Designing a nanobody against the EF-Tu/EF1A C-terminal domain

A binder at this site has to cover strands and loops where glutamates and an arginine lie among aromatic and aliphatic side chains. Burying the nonpolar groups is favorable, but covering the charged ones strips away water that polar partners must replace. The target is a translation elongation factor EFTu/EF1A C-terminal domain-containing protein from Bacteroidota, and the binder is a nanobody (VHH). Nothing here is measured in a lab: structures and outcomes alike are computed predictions.

Target sequence: MNSDFLIVKAKFTLYPTDEGGRKTPIVSGYRPDHVFEYKENSDDLIMAYVGDVNFEGQESLSPGESVMATIRFLRHGDIERFMQIGRVWWIHEARNRIGEAEIITI

Starting nanobody: QVQLQESGGGLVEAGGSLRLSCLGSGLISRFVSVGWFRQAPGKEREFVASILTSLSNTNYADSVKGRFTISRDNAKNTVYLQMSSLKPEDTAVYYCAGKRGLEWSVWGQGTQVTVSS

Numbering is sequential along each chain rather than by an antibody scheme. All mutations are in the binder, where positions 29 to 33 lie in CDR1, 52 to 55 in CDR2 and 99 to 102 in CDR3. Each trial is built on and compared with the reference, the best design so far.

In trial 1, variant p.Leu52Phe is predicted to be strongly affinity-lowering. Binder Leu52 rests against target Glu19, in a loop, whereas the phenylalanine variant cannot be docked reliably. A rigid ring may fit this spot less well than a branched chain.

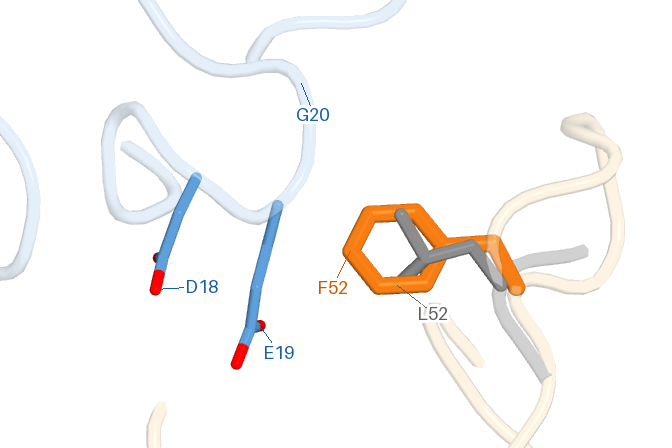
Binder p.Leu52Phe laid onto the reference pose near target Asp18, Glu19 and Gly20, with the old side chain gray, the new one orange and target residues blue. Only one of the repeated predictions is pictured each time, with dashes for its possible hydrogen bonds; the text goes by what most predictions agree on, which may be fewer bonds.

Trial 2 combines p.Val32Thr, p.Thr53Glu, p.Arg100Tyr and p.Leu102Tyr. The predicted outcome is a greatly destabilized complex, with no dependable binding mode. In the reference, binder Val32 touches target Tyr15, binder Thr53 hydrogen-bonds to target Arg97, and binder Arg100 forms a salt bridge with target Glu100. Losing that charge pair could be costly, but no mutation can be singled out.

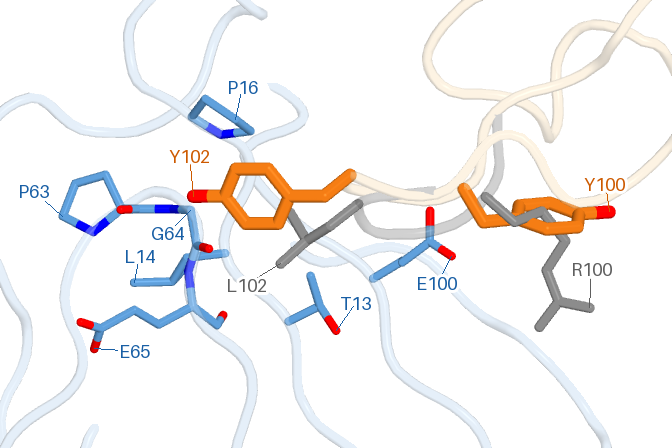
Binder p.Leu102Tyr and p.Arg100Tyr laid onto the reference pose near target Thr13, Pro16 and Glu100.

Under p.Leu102Thr, in trial 3, predicted affinity goes down sharply. Binder Leu102 nestles among target Thr13, Pro16, Gly64 and Glu65, and with threonine the placement becomes uncertain. The shorter, more polar side chain probably cannot fill this patch, which suggests that the leucine is an anchor.

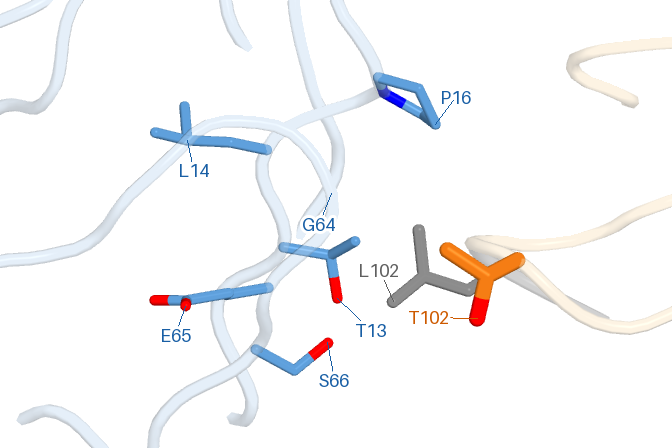
Binder p.Leu102Thr laid onto the reference pose near target Thr13, Pro16, Gly64 and Glu65.

The p.Val32Ile variant of trial 4 is predicted to bind about as strongly as the reference. Isoleucine meets target Tyr15 just as valine does, and its extra carbon finds no new partner. The starting design remains the reference.

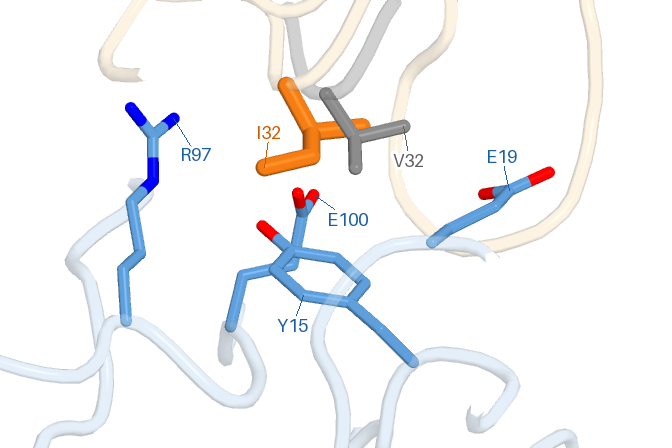
Binder p.Val32Ile near target Tyr15 and Glu19.

In trial 5, the variant with p.Ser29Arg, p.Arg30Trp, p.Val32Tyr and p.Ser54Met is predicted to be affinity-enhancing. Binder Arg29 keeps the main-chain hydrogen bond to target Arg97, lies against target Tyr38 and hydrogen-bonds to the backbone of target Ser42. Binder Trp30 keeps contact with target Trp90, though without the old arginine's hydrogen bond or its contact with target Tyr38. Binder Tyr32 spans target Tyr15 and Glu19, hydrogen-bonding to the latter's backbone.

Binder Met54 reaches target Tyr38, Asp43 and Arg97, where serine only grazed the arginine, while binder Thr53 loses its hydrogen bond. Larger side chains covering more surface plausibly explain the gain, but the credit belongs to the set. All four mutations enter the reference.

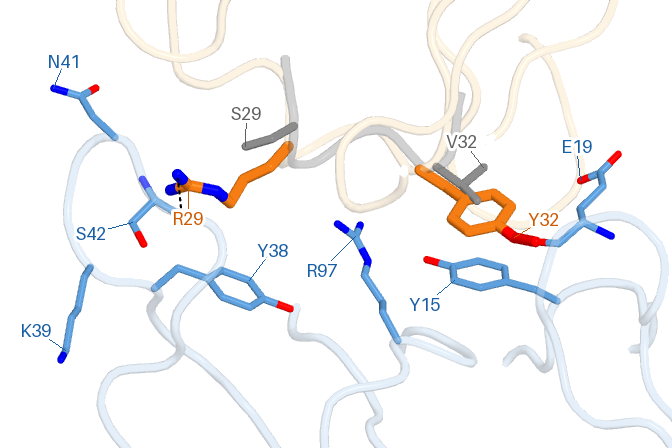
Binder p.Ser29Arg and p.Val32Tyr near target Tyr15, Glu19, Tyr38, Ser42 and Arg97.

Trial 6 makes p.Arg29Asn, p.Phe31Ser, p.Tyr32Trp and p.Leu52Tyr. The predicted outcome is severe destabilization, and the binder has no settled position. Asparagine lacks the reach of binder Arg29 toward target Tyr38 and Ser42, and position 52 again receives a ring. Either could contribute, as could the other mutations.

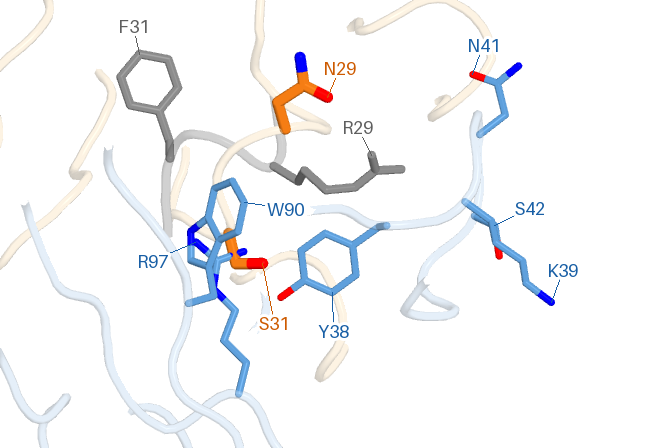
Binder p.Arg29Asn and p.Phe31Ser laid onto the reference pose near target Tyr38, Ser42 and Arg97.

Under p.Tyr32Phe, p.Lys99Trp, p.Gly101Val and p.Leu102Ser, in trial 7, predicted affinity falls steeply. The modelled complex is too uncertain to interpret. The set removes the salt bridge from binder Lys99 to target Glu19, takes the hydroxyl off binder Tyr32 and shrinks binder Leu102, so several causes are possible.

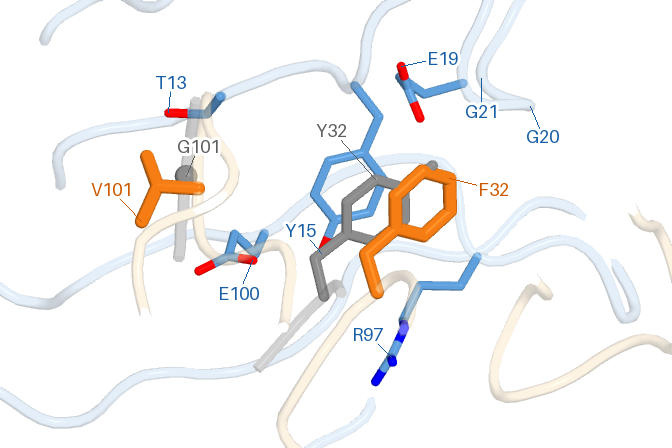
Binder p.Tyr32Phe and p.Gly101Val near target Thr13, Tyr15, Glu19 and Glu100.

The trial 8 variant, with p.Tyr32Arg, p.Thr53Met, p.Gly101Ala and p.Leu102Asp, is expected to bind far less strongly. No reliable arrangement emerges. Aspartate puts a negative charge where binder Leu102 sat beside target Pro16 and Glu65, a plausible penalty that this trial does not isolate.

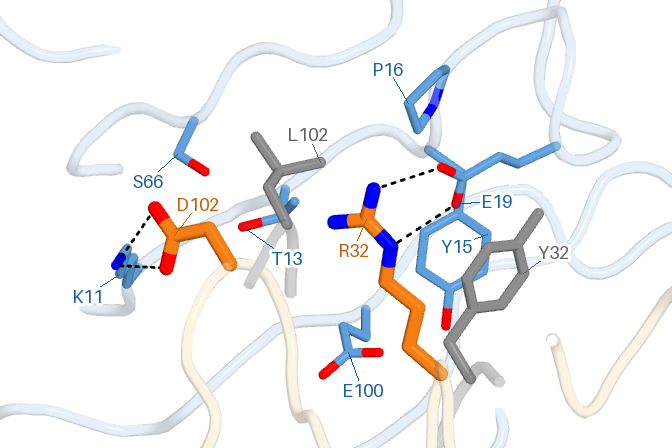
Binder p.Tyr32Arg and p.Leu102Asp near target Thr13, Tyr15, Pro16 and Glu19.

In trial 9, variant p.Gly101Ala is predicted to be affinity-enhancing. Alanine keeps glycine's main-chain hydrogen bond to target Glu100, while binder Tyr32 loses its bond to the backbone of target Glu19. These contacts do not explain the gain, though alanine may help by stiffening CDR3. The mutation joins the reference. Its presence in trial 8 shows how a combination can hide a useful change.

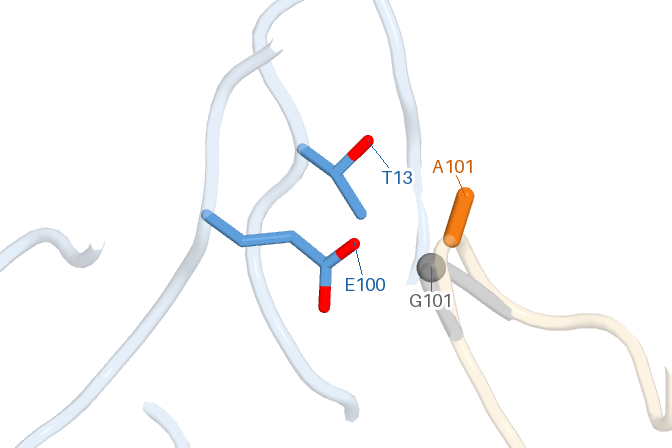
Binder p.Gly101Ala near target Thr13 and Glu100.

Trial 10 brings together p.Arg29Trp, p.Phe31Trp, p.Leu52Phe and p.Leu102Val. The predicted outcome is a much less stable complex of uncertain geometry. In this reference, binder Arg29 forms a salt bridge with target Asp43, which tryptophan cannot do. The set also repeats the mutation of trial 1 and shortens binder Leu102, leaving the cause unresolved.

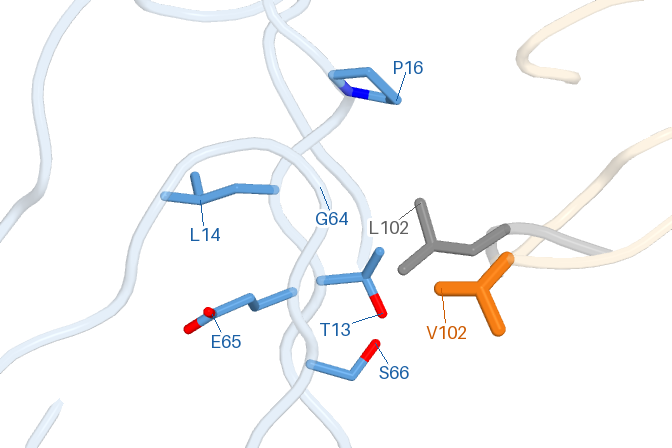
Binder p.Leu102Val laid onto the reference pose near target Thr13, Pro16, Gly64 and Glu65.

Under p.Ser33Asn, in trial 11, predicted affinity goes up sharply. Binder Ser33 has no consistent target contact, but asparagine hydrogen-bonds to target Glu19, and binder Lys99 now lies against that glutamate as well as pairing with its charge. The amide seems just long enough to give this acidic residue another polar partner. Asn33 is carried into the reference.

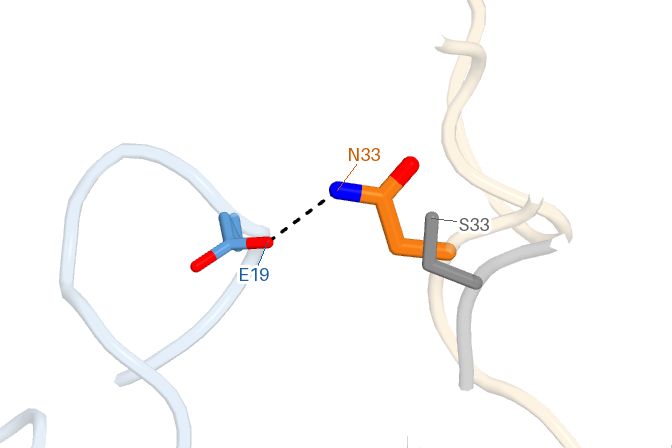
Binder p.Ser33Asn beside target Glu19.

The p.Arg29Leu variant of trial 12 is expected to bind much less strongly. Binder Arg29 lies against target Tyr38 and Trp90 and makes a main-chain hydrogen bond to target Arg97, whereas leucine holds no lasting contact. The nanobody shifts: its Phe31 takes over those aromatic partners, but its Tyr32 leaves target Tyr15 and Glu19, and its Arg100 leaves target Val88. Arginine's long, flat-tipped side chain may hold the whole interface in register.

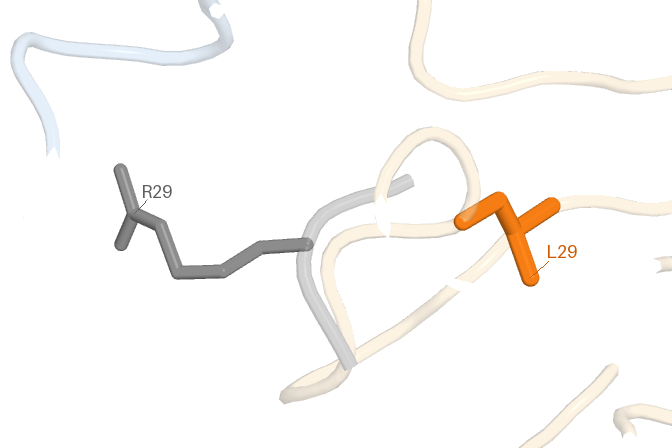
Binder p.Arg29Leu, with the reference binder laid onto the variant's pose.

In trial 13, variant p.Leu52Tyr is predicted to be strongly affinity-lowering. Tyrosine keeps leucine's contact with target Glu19 and adds a hydrogen bond to the backbone of target Asp18, but binder Arg100 comes away from target Val88. Together with trial 1, this suggests that a ring here disturbs the wider fit, at a cost the new bond does not repay.

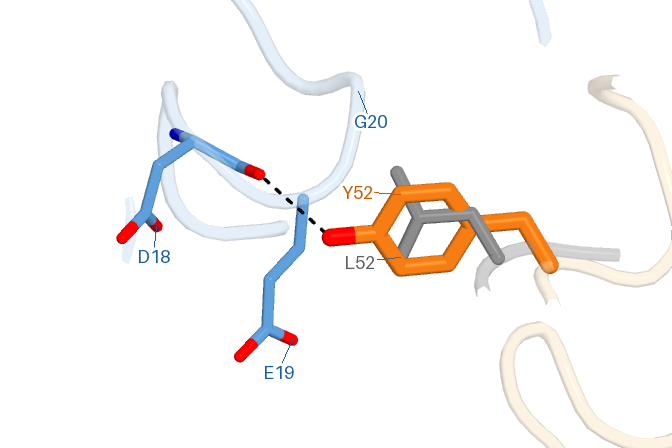
Binder p.Leu52Tyr near target Asp18, Glu19 and Gly20.

Trial 14 is p.Asn33Tyr, and its predicted outcome is a greatly destabilized complex. Tyrosine touches target Glu19 without making asparagine's hydrogen bond. Binder Lys99 and Arg100 also fit less closely against target Glu19 and Glu100, respectively. Bulk appears to be a poor substitute for a well-placed donor.

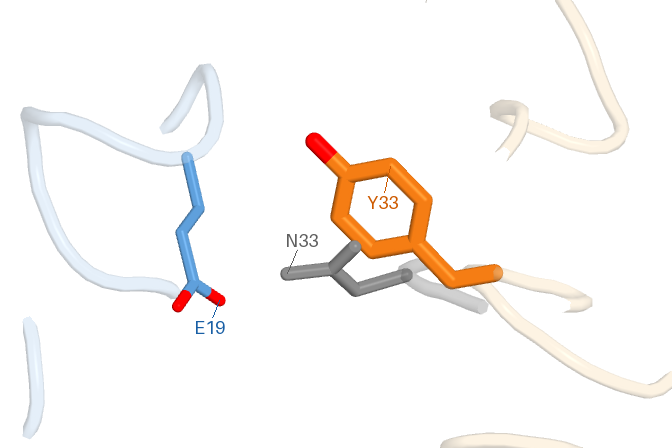
Binder p.Asn33Tyr beside target Glu19.

Under p.Arg29Trp, p.Trp30Leu, p.Met54Asn and p.Lys99Asn, in trial 15, predicted affinity drops far below that of the reference. No trustworthy docking results. The set replaces binder Arg29, removes the ring covering target Val88 and Trp90, shortens the residue against target Arg97 and takes away the charge paired with target Glu19. These effects cannot be separated.

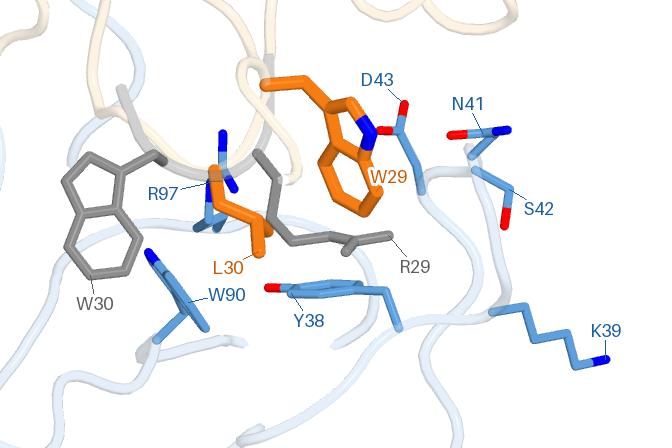
Binder p.Arg29Trp and p.Trp30Leu near target Tyr38, Trp90 and Arg97.

The p.Tyr32Trp variant of trial 16 is predicted to bind far less strongly. Tryptophan meets target Tyr15 and Glu19 as tyrosine does, and binder Ala101 gains contact with target Thr13. However, binder Lys99 and Arg100 lose their close packing with target Glu19 and Glu100. The larger ring may be displacing CDR3.

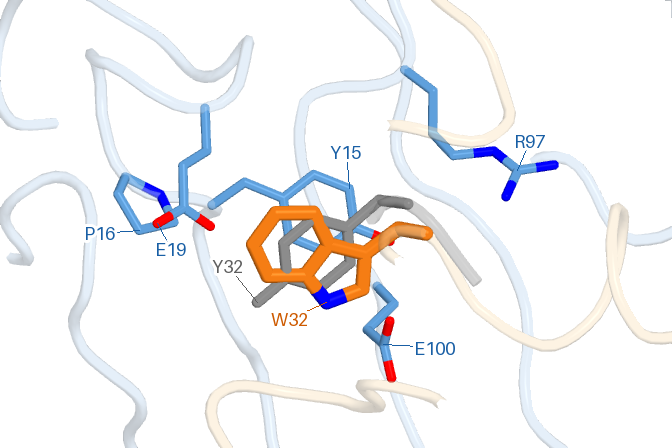
Binder p.Tyr32Trp near target Tyr15, Glu19 and Glu100.

In trial 17, the variant with p.Trp30Arg, p.Phe31Leu, p.Tyr32Trp and p.Asn33Lys is predicted to be strongly affinity-lowering. Binder Trp32 gains a hydrogen bond to target Glu19, and binder Lys33 replaces asparagine's hydrogen bond to it with a salt bridge. Binder Leu31, like phenylalanine, only skims target Arg97. Meanwhile, binder positions 30 and 100 lose target Val88, and binder Arg29 loses target Tyr38. The new polar bonds apparently do not offset the lost packing, and p.Tyr32Trp is already costly alone.

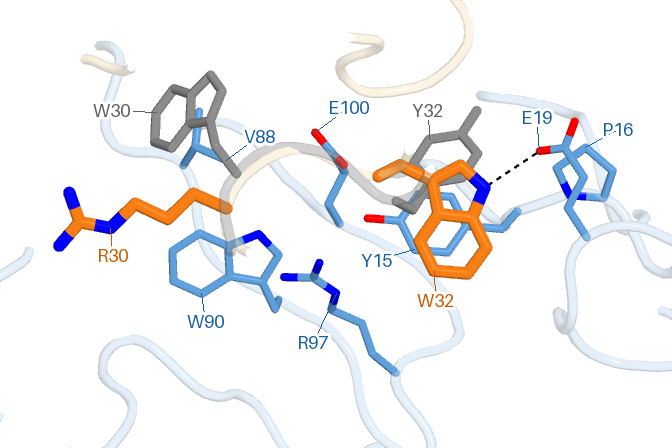
Binder p.Tyr32Trp and p.Trp30Arg near target Tyr15, Glu19, Val88 and Trp90.

Trial 18 combines p.Phe31Arg, p.Leu55His, p.Lys99Thr and p.Leu102Met. The predicted outcome is heavy destabilization, with the binder's placement in doubt. Binder Phe31 and Leu55 only brush the target, so suspicion falls more on losing the salt bridge to target Glu19 and reshaping the side chain beside target Pro16. Neither is tested separately here.

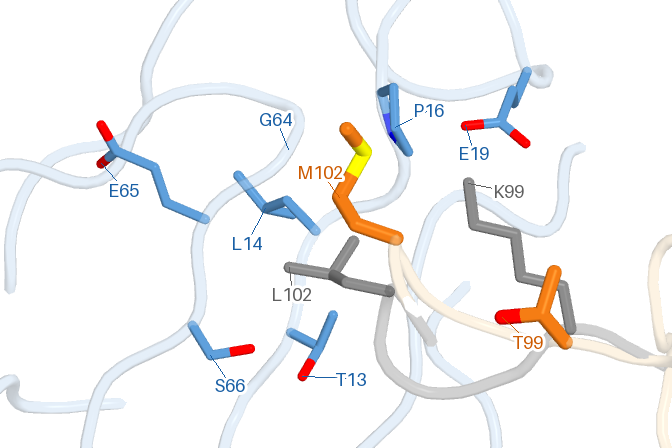
Binder p.Leu102Met and p.Lys99Thr laid onto the reference pose near target Thr13, Pro16, Glu19 and Glu65.

Under p.Tyr32Ala, in trial 19, predicted affinity goes down. Alanine still touches target Tyr15 but cannot reach target Glu19, which also loses its hydrogen bond from binder Asn33 and its packing with binder Lys99. Binder Thr53 regains its bond to target Arg97, while binder Arg100 loosens from target Glu100. Tyrosine seems to support its neighbors, with alanine too small and tryptophan too large.

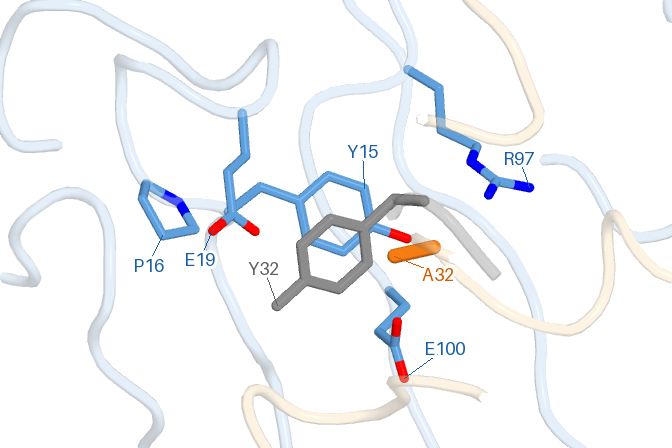
Binder p.Tyr32Ala near target Tyr15, Glu19, Arg97 and Glu100.

The best design overall comes from trial 11 and carries p.Ser29Arg, p.Arg30Trp, p.Val32Tyr, p.Ser33Asn, p.Ser54Met and p.Gly101Ala. It is predicted to bind far better than the starting nanobody, with a confidently modelled interface.

Final sequence: QVQLQESGGGLVEAGGSLRLSCLGSGLIRWFYNVGWFRQAPGKEREFVASILTMLSNTNYADSVKGRFTISRDNAKNTVYLQMSSLKPEDTAVYYCAGKRALEWSVWGQGTQVTVSS

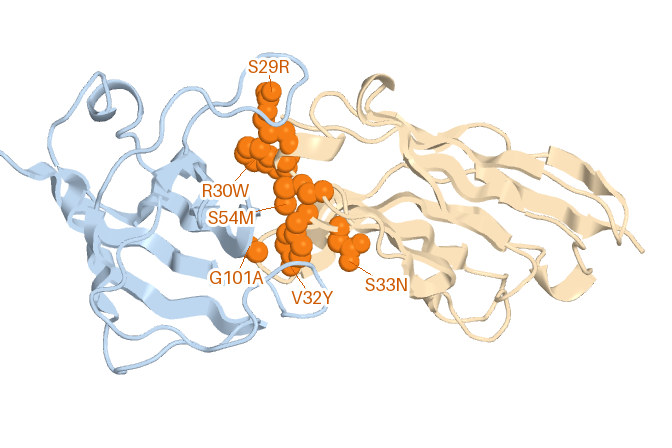
The final complex, with the target pale blue, the binder pale orange and side chains that differ from the start shown as orange spheres.

The predictions favor surrounding target Glu19 with a compact hydrogen-bond donor, a positive charge and well-sized packing groups: binder Asn33, Lys99, Leu52 and Tyr32, the last also covering target Tyr15. In CDR3 they favor Leu102 against target Thr13, Pro16, Gly64 and Glu65, alanine over glycine at 101, and Arg100 paired with target Glu100 and Glu102. Against target Tyr38 and Trp90 they favor binder Arg29, with binder Trp30 over target Val88 and Trp90, and binder Met54 on target Arg97. Support for binder positions 30, 54, 99 and 100 rests on contacts and combined mutations only.

The predictions disfavor aromatic rings at binder position 52, tyrosine at 33, tryptophan or alanine at 32, leucine at 29 and threonine at 102. They also argue against adding a polar bond at the expense of packing elsewhere in the interface.